# Fitting a nanobody to the helix and strand of a HalOD1 domain

The starting design is a 124-residue nanobody that lies across a helix and a neighboring strand of its target, the HalOD1 output domain-containing protein from Halobaculum sp. DT92. All structures here are models, and all effects on binding are computed from those models rather than measured.

Target sequence: MIVPNGGHGTRERLRTPPAHAGEVVRCDPADPDTVVDAVVEAVARASGTEPLALSPLVGVVDPDALGAVLRVATSDSTISFRYHGHDVTVRGDGRVAASDPGA

Starting nanobody: QVQLVESGGSLVQPGGSLRLSCAASGRTSGVKVIGWFRQAPGKEREFVAAIVLEEEILNYADSAKGRFTLSRDNTKNTVYLQMNSLKPDDTAVYYCAAALSIEGVFSPDGYNYWGQGTQVTVSS

Predicted complex (target, then binder):
């Protein structure tokens, strides 16, 4: 059952929700699979696209290079790269967000 | 074997902007990271920002987040640091550095080659 919040069209059945750039997704930066999942989810939310419809992350950024940076990142670090037309940020404390293109 | 030349350091007022350039020359094919560090008088050299060149993974210290932006000129082996909303605490000598591996990206000890530095002074 859906209880809307301020007329957002908060129905949670099969409709694609409105895009929400900048929404934080959490990951464990020590676990690369959680990082990949969070990146894909953040961009899916920012673009209003289903995760399976996005280009695979591995085709855009070398996961070994991303993992190498994250292994040495501190909680204060911010790591960025481009994916699916968005700037993705990953913080060393596990916060992942995607911005609108050009933001 | 890798030479790095910084430029763009200047005196600016608080709230101002500067763009620093780091031009790399010599045997650059093995360089994986270009980083920016800074050193204020009496302090240790500290990480500011770095780019993993092939993947264009950008890395920022918390003090630089939201104010500083890395970019590169694909045709010139040049990396830029755009610095906006400058504060007196940003006053330092800024150094460009090159690393042959990614694992040391956040530490001065991970960098193999260093430029001479360019002075940035933020003062009213």

Numbering runs sequentially along each chain, without an antibody numbering scheme. In the binder's CDR2 loop, Glu55 and Ile57 rest near the start of the target helix, around Val61 and Ala65. Binder Leu58 and Tyr60 form backbone hydrogen bonds with Ser80 and Thr78 of the target strand. From CDR3, Ile102 and Phe106 cover the helix around target Val69, while binder Asp62 forms a salt bridge with target Arg91.

Each candidate carries several swaps in the binder and is compared with the reference, the best design so far.

## CDR2 between helix and strand

Candidate 1 puts isoleucine in place of Val52, methionine in place of Ile57 and tryptophan in place of Phe106, and is predicted to bind worse. Ile57 and Phe106 both occupy hydrophobic target surface, at Leu66 and Val69 respectively. Their replacements are hydrophobic too, but the model cannot place this candidate reliably, so its contacts offer no explanation.

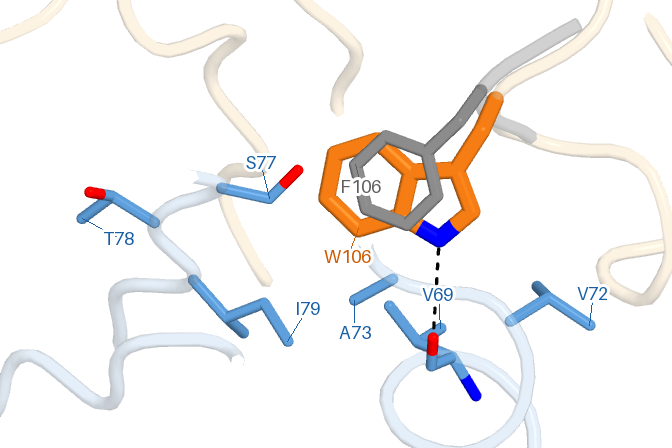
Tryptophan in place of Phe106 near target Val69, Val72 and Ala73, with the old side chain gray, the new one orange and target residues blue. These views use one predicted model apiece and draw its polar contacts as dashes; the text counts only contacts that most of the models share.

Candidate 2, with asparagine in place of Leu58, leucine in place of Asn59 and leucine in place of Glu103, is expected to be a weaker binder. In the reference, Leu58 lies against target Ser80, while the other two only graze the target. Reversing the polar and nonpolar pattern beside the strand may matter, but the new pose is uncertain.

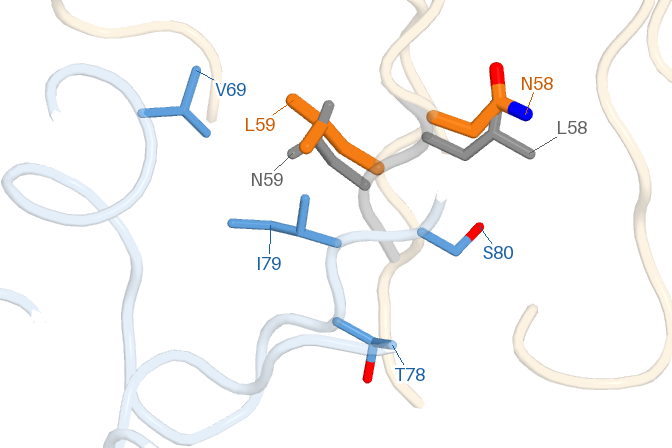
Asparagine in place of Leu58 and leucine in place of Asn59, beside target Thr78, Ile79 and Ser80.

Methionine in place of Ile57 and tryptophan in place of Phe106 make candidate 3, and the pair is predicted to be harmful. Again no dependable pose emerges. This is candidate 1 with Val52 left alone, so the swap at 52 is not needed for the setback.

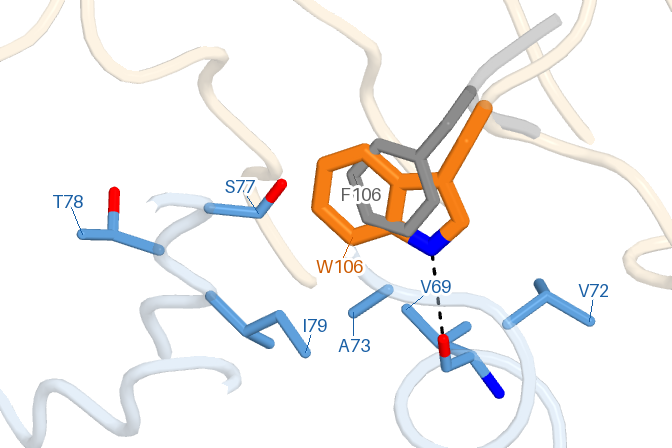
Tryptophan in place of Phe106, with target Val69, Val72, Ala73 and Ser77.

Candidate 4 has methionine in place of Ile57, glutamine in place of Leu58 and serine in place of Asn59. It is predicted to bind better and becomes the reference. Met57 keeps isoleucine's contacts with target Val61, Ala65 and Leu66 and also reaches Ile79 and Phe81, as a longer, flexible side chain can. Gln58 preserves the backbone bond to target Ser80. Ser59 hydrogen-bonds to the backbone of target Thr78, while binder Tyr60 loses its bond there. Bridging helix and strand plausibly helps, though the swaps share the credit.

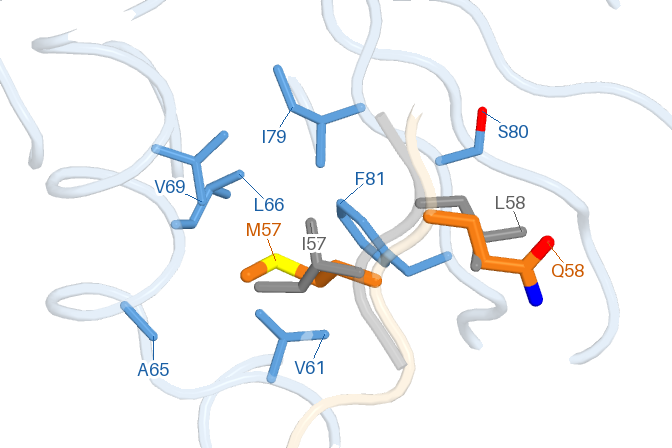
Methionine in place of Ile57 and glutamine in place of Leu58, among target Leu66, Ile79, Ser80 and Phe81.

## The start of the helix and the strand edge

In candidate 5, tryptophan in place of Glu55 and histidine in place of Gln58 are predicted to be strongly deleterious. Trp55 removes a like-charge approach to target Asp62 and adds contact with Val60, and His58 keeps the bond to target Ser80. However, Ser59 loses its bond to target Thr78 as binder Tyr60 regains one. That shift may outweigh the apparent gains.

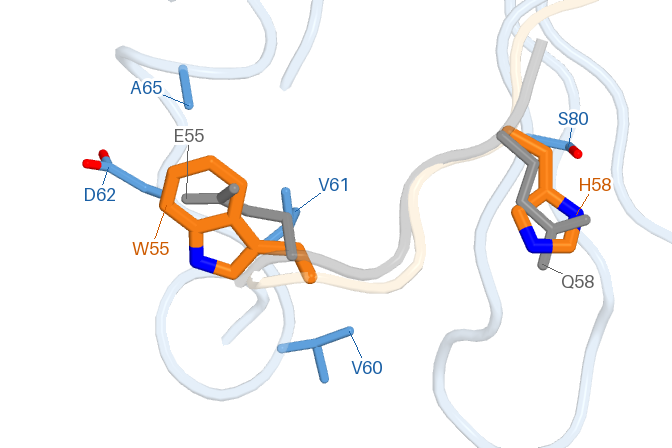
Tryptophan in place of Glu55 and histidine in place of Gln58, with target Val60, Val61, Asp62 and Ser80.

Candidate 6 uses asparagine in place of Ser59 and methionine in place of Glu103, and is expected to be a much weaker binder. In the current reference, Glu103 rests on target Ala68 and forms a salt bridge with Arg71, which uncharged methionine cannot do. The serine that bonds to target Thr78 also goes. With the pose uncertain, either loss could be responsible.

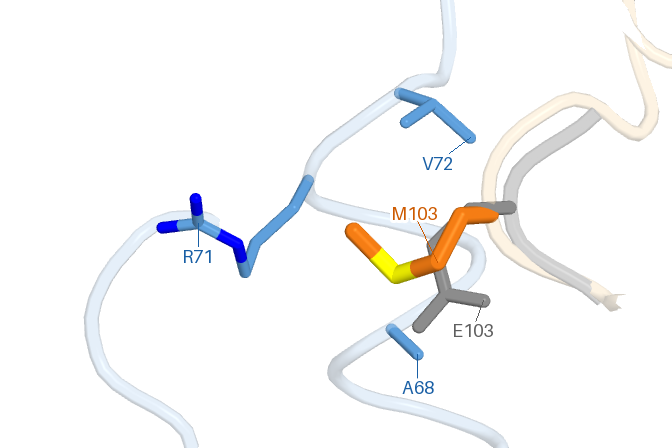
Methionine in place of Glu103, near target Ala68, Arg71 and Val72.

With arginine in place of Ser59 and valine in place of Phe106, candidate 7 is predicted to bind far worse. It has no trustworthy placement. Arginine may be too long beside target Thr78, and valine probably cannot cover target Val69, Val72 and Ala73 as the ring does.

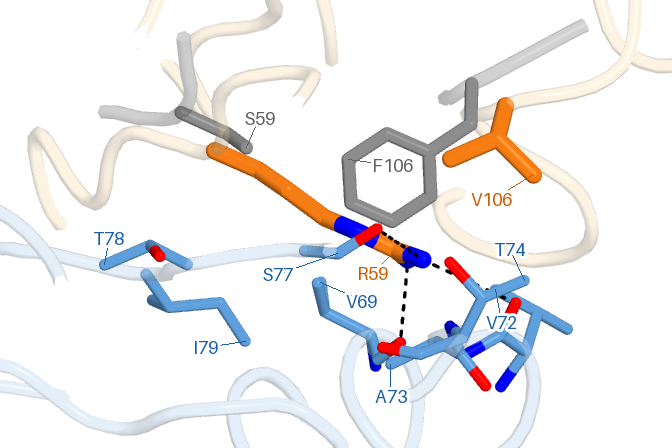
Arginine in place of Ser59 and valine in place of Phe106, with target Val69, Val72, Ala73 and Thr78.

Candidate 8 combines serine in place of Glu55, phenylalanine in place of Met57 and valine in place of Ile102, a set predicted to be very harmful. Both smaller residues could reduce coverage around target Ala65, and a rigid ring may not follow methionine's path between target Leu66 and Phe81. The pose is too uncertain to check either idea.

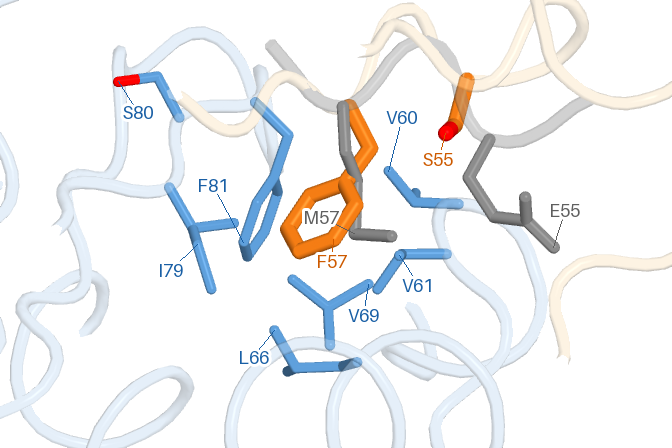
Phenylalanine in place of Met57 and serine in place of Glu55, near target Val61, Leu66, Ile79 and Phe81.

Leucine in place of Glu55, leucine in place of Met57 and threonine in place of Ser59 give candidate 9, which is expected to be a far weaker binder. Threonine keeps a hydroxyl that could bond to target Thr78, and leucine keeps position 57 hydrophobic, but both add branching. Shape may therefore matter alongside chemistry, although the model finds no convincing pose.

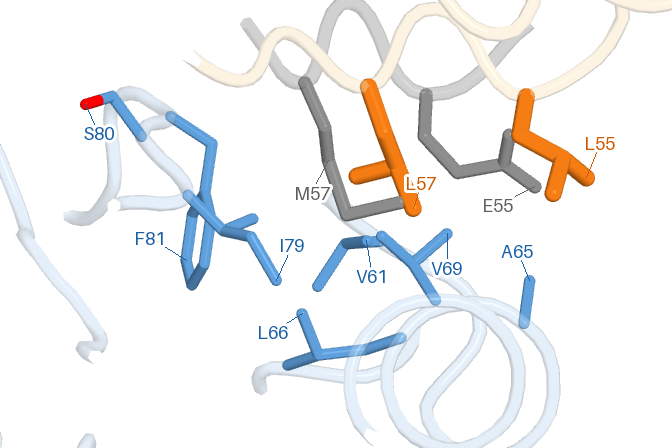
Leucine in place of both Met57 and Glu55, with target Val61, Ala65, Leu66 and Phe81.

## CDR3 along the helix

Candidate 10 places isoleucine in place of Val52 and leucine in place of Ile102. The pair is predicted to be beneficial and is carried into the new reference. Ile52, larger by one carbon, settles against target Val69, which valine only brushes. Leu102 meets the same target Ala65, Ala68 and Val69 as before. Snugger hydrophobic packing may compensate for Glu103 losing its salt bridge to target Arg71.

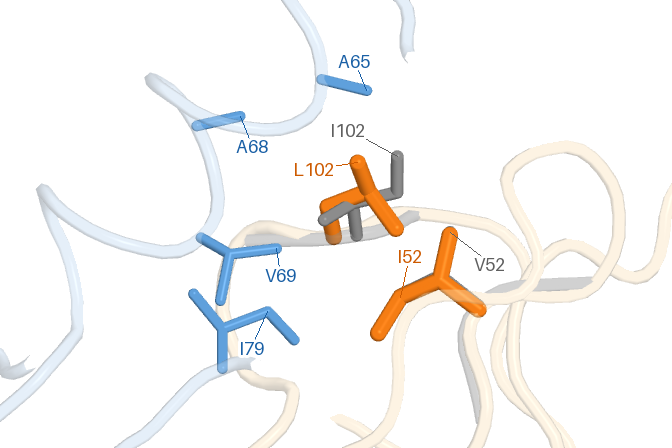
Leucine in place of Ile102 and isoleucine in place of Val52, around target Ala65, Ala68 and Val69.

Candidate 11 brings aspartate in place of Glu56, valine in place of Gly104 and tryptophan in place of Phe106. It is expected to be a stronger binder and takes over as the reference. Trp106 lays a broader ring over the same target Val69, Val72, Ala73 and Ser77. Asp56 remains peripheral, and Val104 just reaches target Val72. Binder Val105 now meets target Val69 and Glu103 recovers its salt bridge, while Ile52 eases off target Val69 and Met57 off Ala65. CDR3 may simply seat better. Trp106 also appears in candidates 1 and 3, so its value seems to depend on its surroundings.

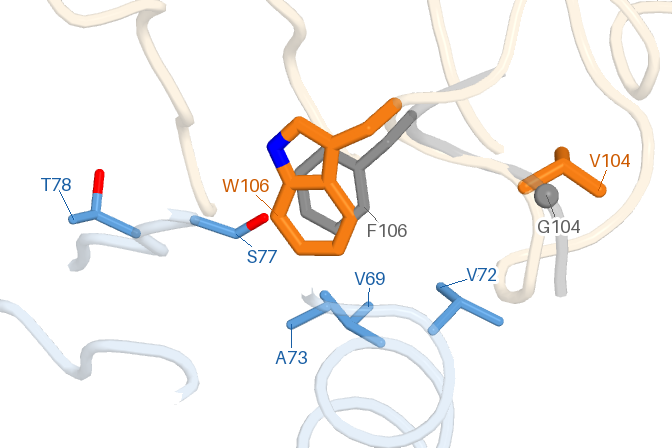
Tryptophan in place of Phe106 and valine in place of Gly104, over target Val69, Val72, Ala73 and Ser77.

For candidate 12, isoleucine in place of Glu103 and leucine in place of Val105 are predicted to be highly deleterious. Isoleucine cannot pair with target Arg71, and leucine may crowd the spot where valine meets target Val69. Both are inferences, since the placement is unreliable.

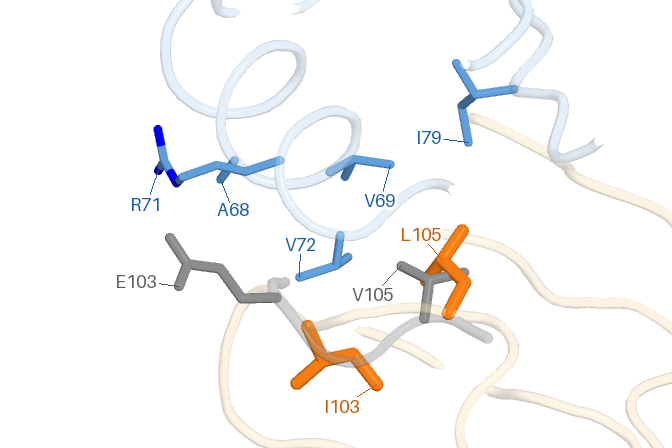
Isoleucine in place of Glu103 and leucine in place of Val105, laid onto the reference pose near target Ala68, Val69 and Arg71.

Candidate 13 carries lysine in place of Ser59, asparagine in place of Leu102 and phenylalanine in place of Trp106, and is predicted to bind much worse. No pose is well supported. Phenylalanine serves in earlier references, so suspicion falls more on the long lysine beside target Thr78 and the polar amide facing target Ala65 and Ala68.

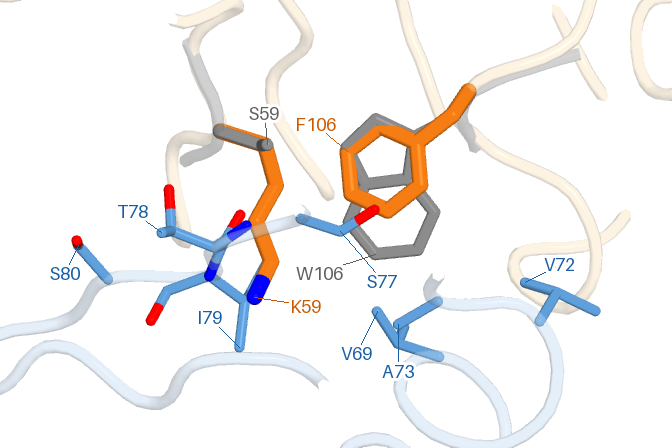
Phenylalanine in place of Trp106 and lysine in place of Ser59, laid onto the reference pose near target Val69, Val72 and Thr78.

Valine in place of Ile52, valine in place of Ser59 and glutamine in place of Leu102 are predicted to be very harmful in candidate 14. Ile52 makes only light contact by now. The likelier costs are losing the hydroxyl near target Thr78 and setting another amide against the helix alanines, but the model leaves the arrangement unresolved.

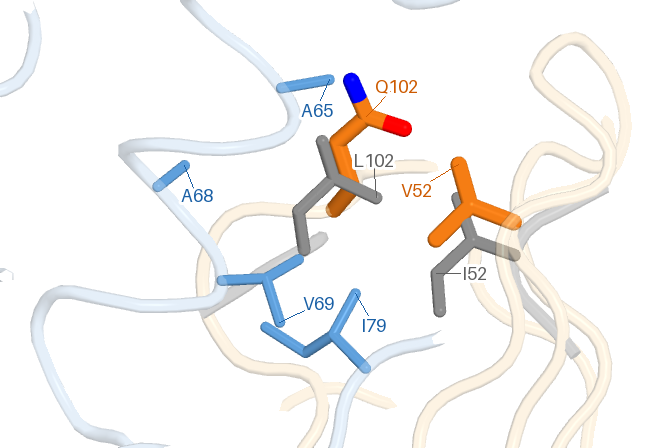
Glutamine in place of Leu102 and valine in place of Ile52, with target Ala65, Ala68, Val69 and Ile79.

Candidate 15, with tyrosine in place of Asp56 and isoleucine in place of Trp106, is expected to be a much weaker binder. Asp56 only skims target Ser80 and Phe81, whereas Trp106 covers the end of the helix. The pose is doubtful, but the result echoes candidate 7 and suggests that position 106 needs an aromatic face.

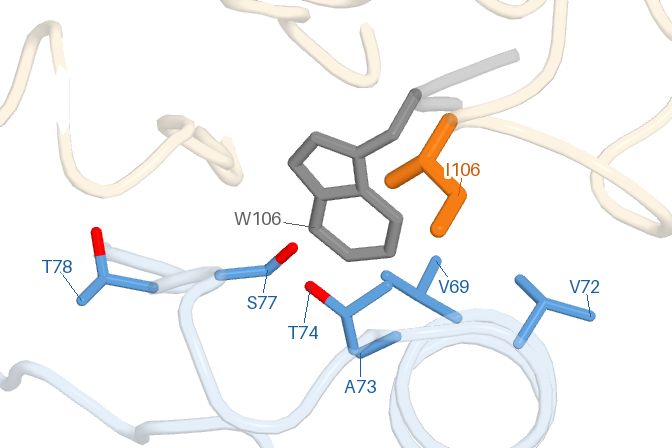
Isoleucine in place of Trp106, near target Val69, Val72, Ala73 and Ser77.

## The pairing with the target strand

Candidate 16 has glutamine in place of Asp56, tyrosine in place of Ser59 and asparagine in place of Val104, and is predicted to bind far worse. Asp56 and Val104 have little direct contact to lose. Tyrosine holds its hydroxyl much farther out than serine and may not fit beside target Thr78, though no reliable pose confirms this.

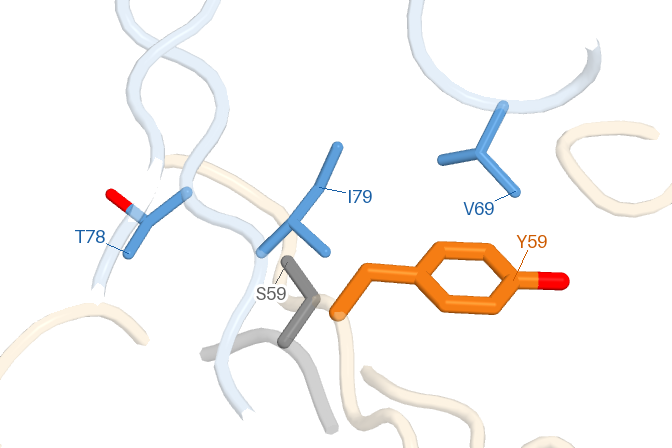
Tyrosine in place of Ser59, beside target Val69, Thr78 and Ile79.

Isoleucine in place of Met57, leucine in place of Gln58 and glycine in place of Val104 restore three starting residues in candidate 17, a change predicted to be strongly deleterious. Ile57 touches target Ile79 and Phe81 but misses Leu66, and Val105 leaves target Val69. Leu58 keeps the bond to target Ser80. New contacts, including Ile52 with target Val69 and Trp106 with target Ile79, apparently do not make up for the lost helix contacts.

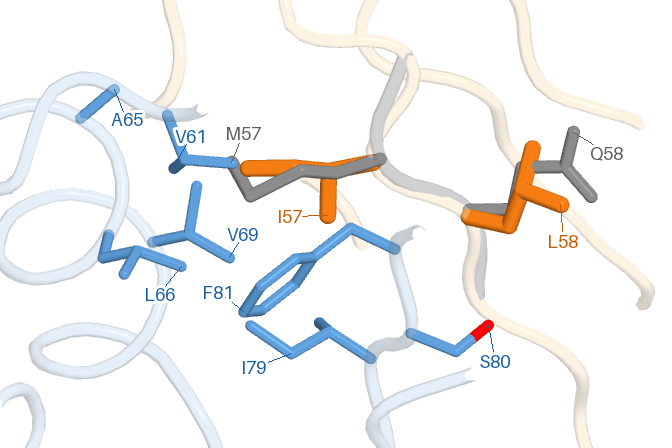
Isoleucine in place of Met57 and leucine in place of Gln58, with target Leu66, Ile79, Ser80 and Phe81.

Candidate 18 sets tyrosine in place of Gln58, glycine in place of Ser59 and aspartate in place of Glu103, and is expected to be a far weaker binder. The backbone bond to target Ser80 survives, but glycine loses serine's bond to target Thr78, and binder Tyr60 bonds there instead, as in candidate 5. Aspartate keeps the charge yet makes no steady contact, probably being too short to reach target Arg71. Leu102 and Val105 also lose contact with target Ala68 and Val69, respectively.

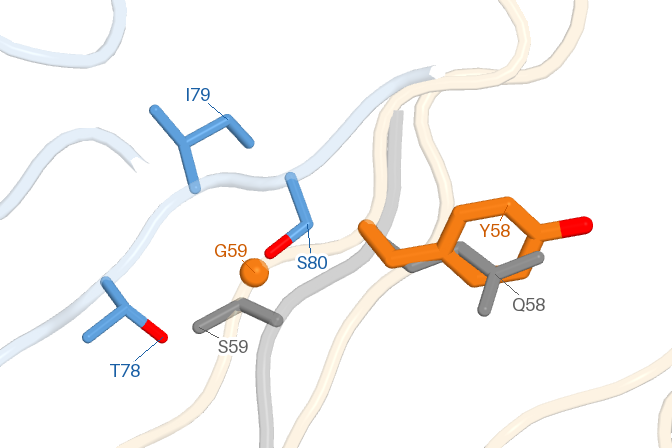
Tyrosine in place of Gln58 and glycine in place of Ser59, along target Thr78, Ile79 and Ser80.

With isoleucine in place of Met57 and lysine in place of Ser59, candidate 19 is predicted to bind much worse. The swaps remove both the side chain linking target Leu66 to the strand and the serine bonded to target Thr78. The complex cannot be modeled with confidence, and neither swap can be blamed alone.

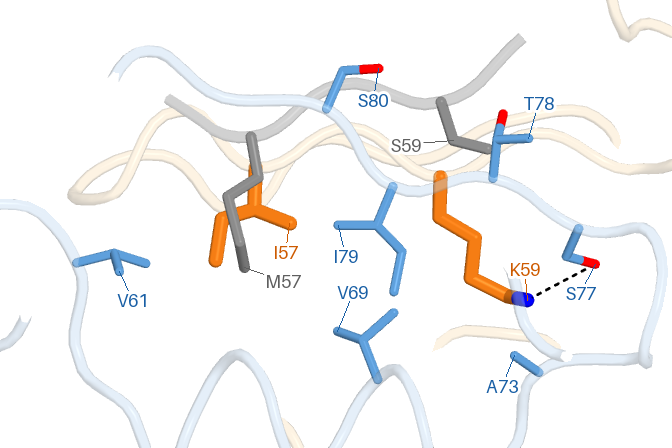
Isoleucine in place of Met57 and lysine in place of Ser59, near target Val61, Thr78, Ile79 and Ser80.

## The interface as a whole

The best design is candidate 11, which includes the swaps from candidates 4 and 10. It has a confidently modeled interface and is predicted to bind far better than the starting nanobody.

Its sequence: QVQLVESGGSLVQPGGSLRLSCAASGRTSGVKVIGWFRQAPGKEREFVAAIILEEDMQSYADSAKGRFTLSRDNTKNTVYLQMNSLKPDDTAVYYCAAALSLEVVWSPDGYNYWGQGTQVTVSS

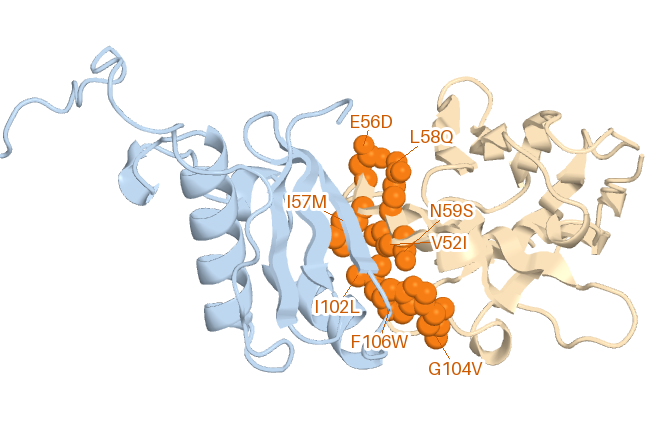
The whole final complex, with the target pale blue, the binder pale orange and side chains that differ from the start as orange spheres.

Because no swap is tested alone, these preferences are inferred from combinations. Along the target strand, the predictions favor a flexible methionine at binder position 57, linking target Leu66 with Ile79 and Phe81, and a small serine at 59, bonded to the backbone of target Thr78. Position 58 bonds to target Ser80 through its backbone, so the contacts say little about why glutamine might suit it.

Along the helix, the predictions favor leucine at 102 against target Ala65 and Ala68, valine at 105 against target Val69, and an aromatic ring at 106, here tryptophan, over target Val69 through Ala73. Glutamate at 103 supplies both the charge and the reach for target Arg71. Glu55 stays against target Val61 and Ala65 despite the nearby Asp62, since no candidate that replaces it is predicted to improve.

The predictions argue against branched or rigid replacements for Met57, departures from Ser59, polar residues at 102, a shorter or uncharged side chain at 103, and loss of the ring at 106.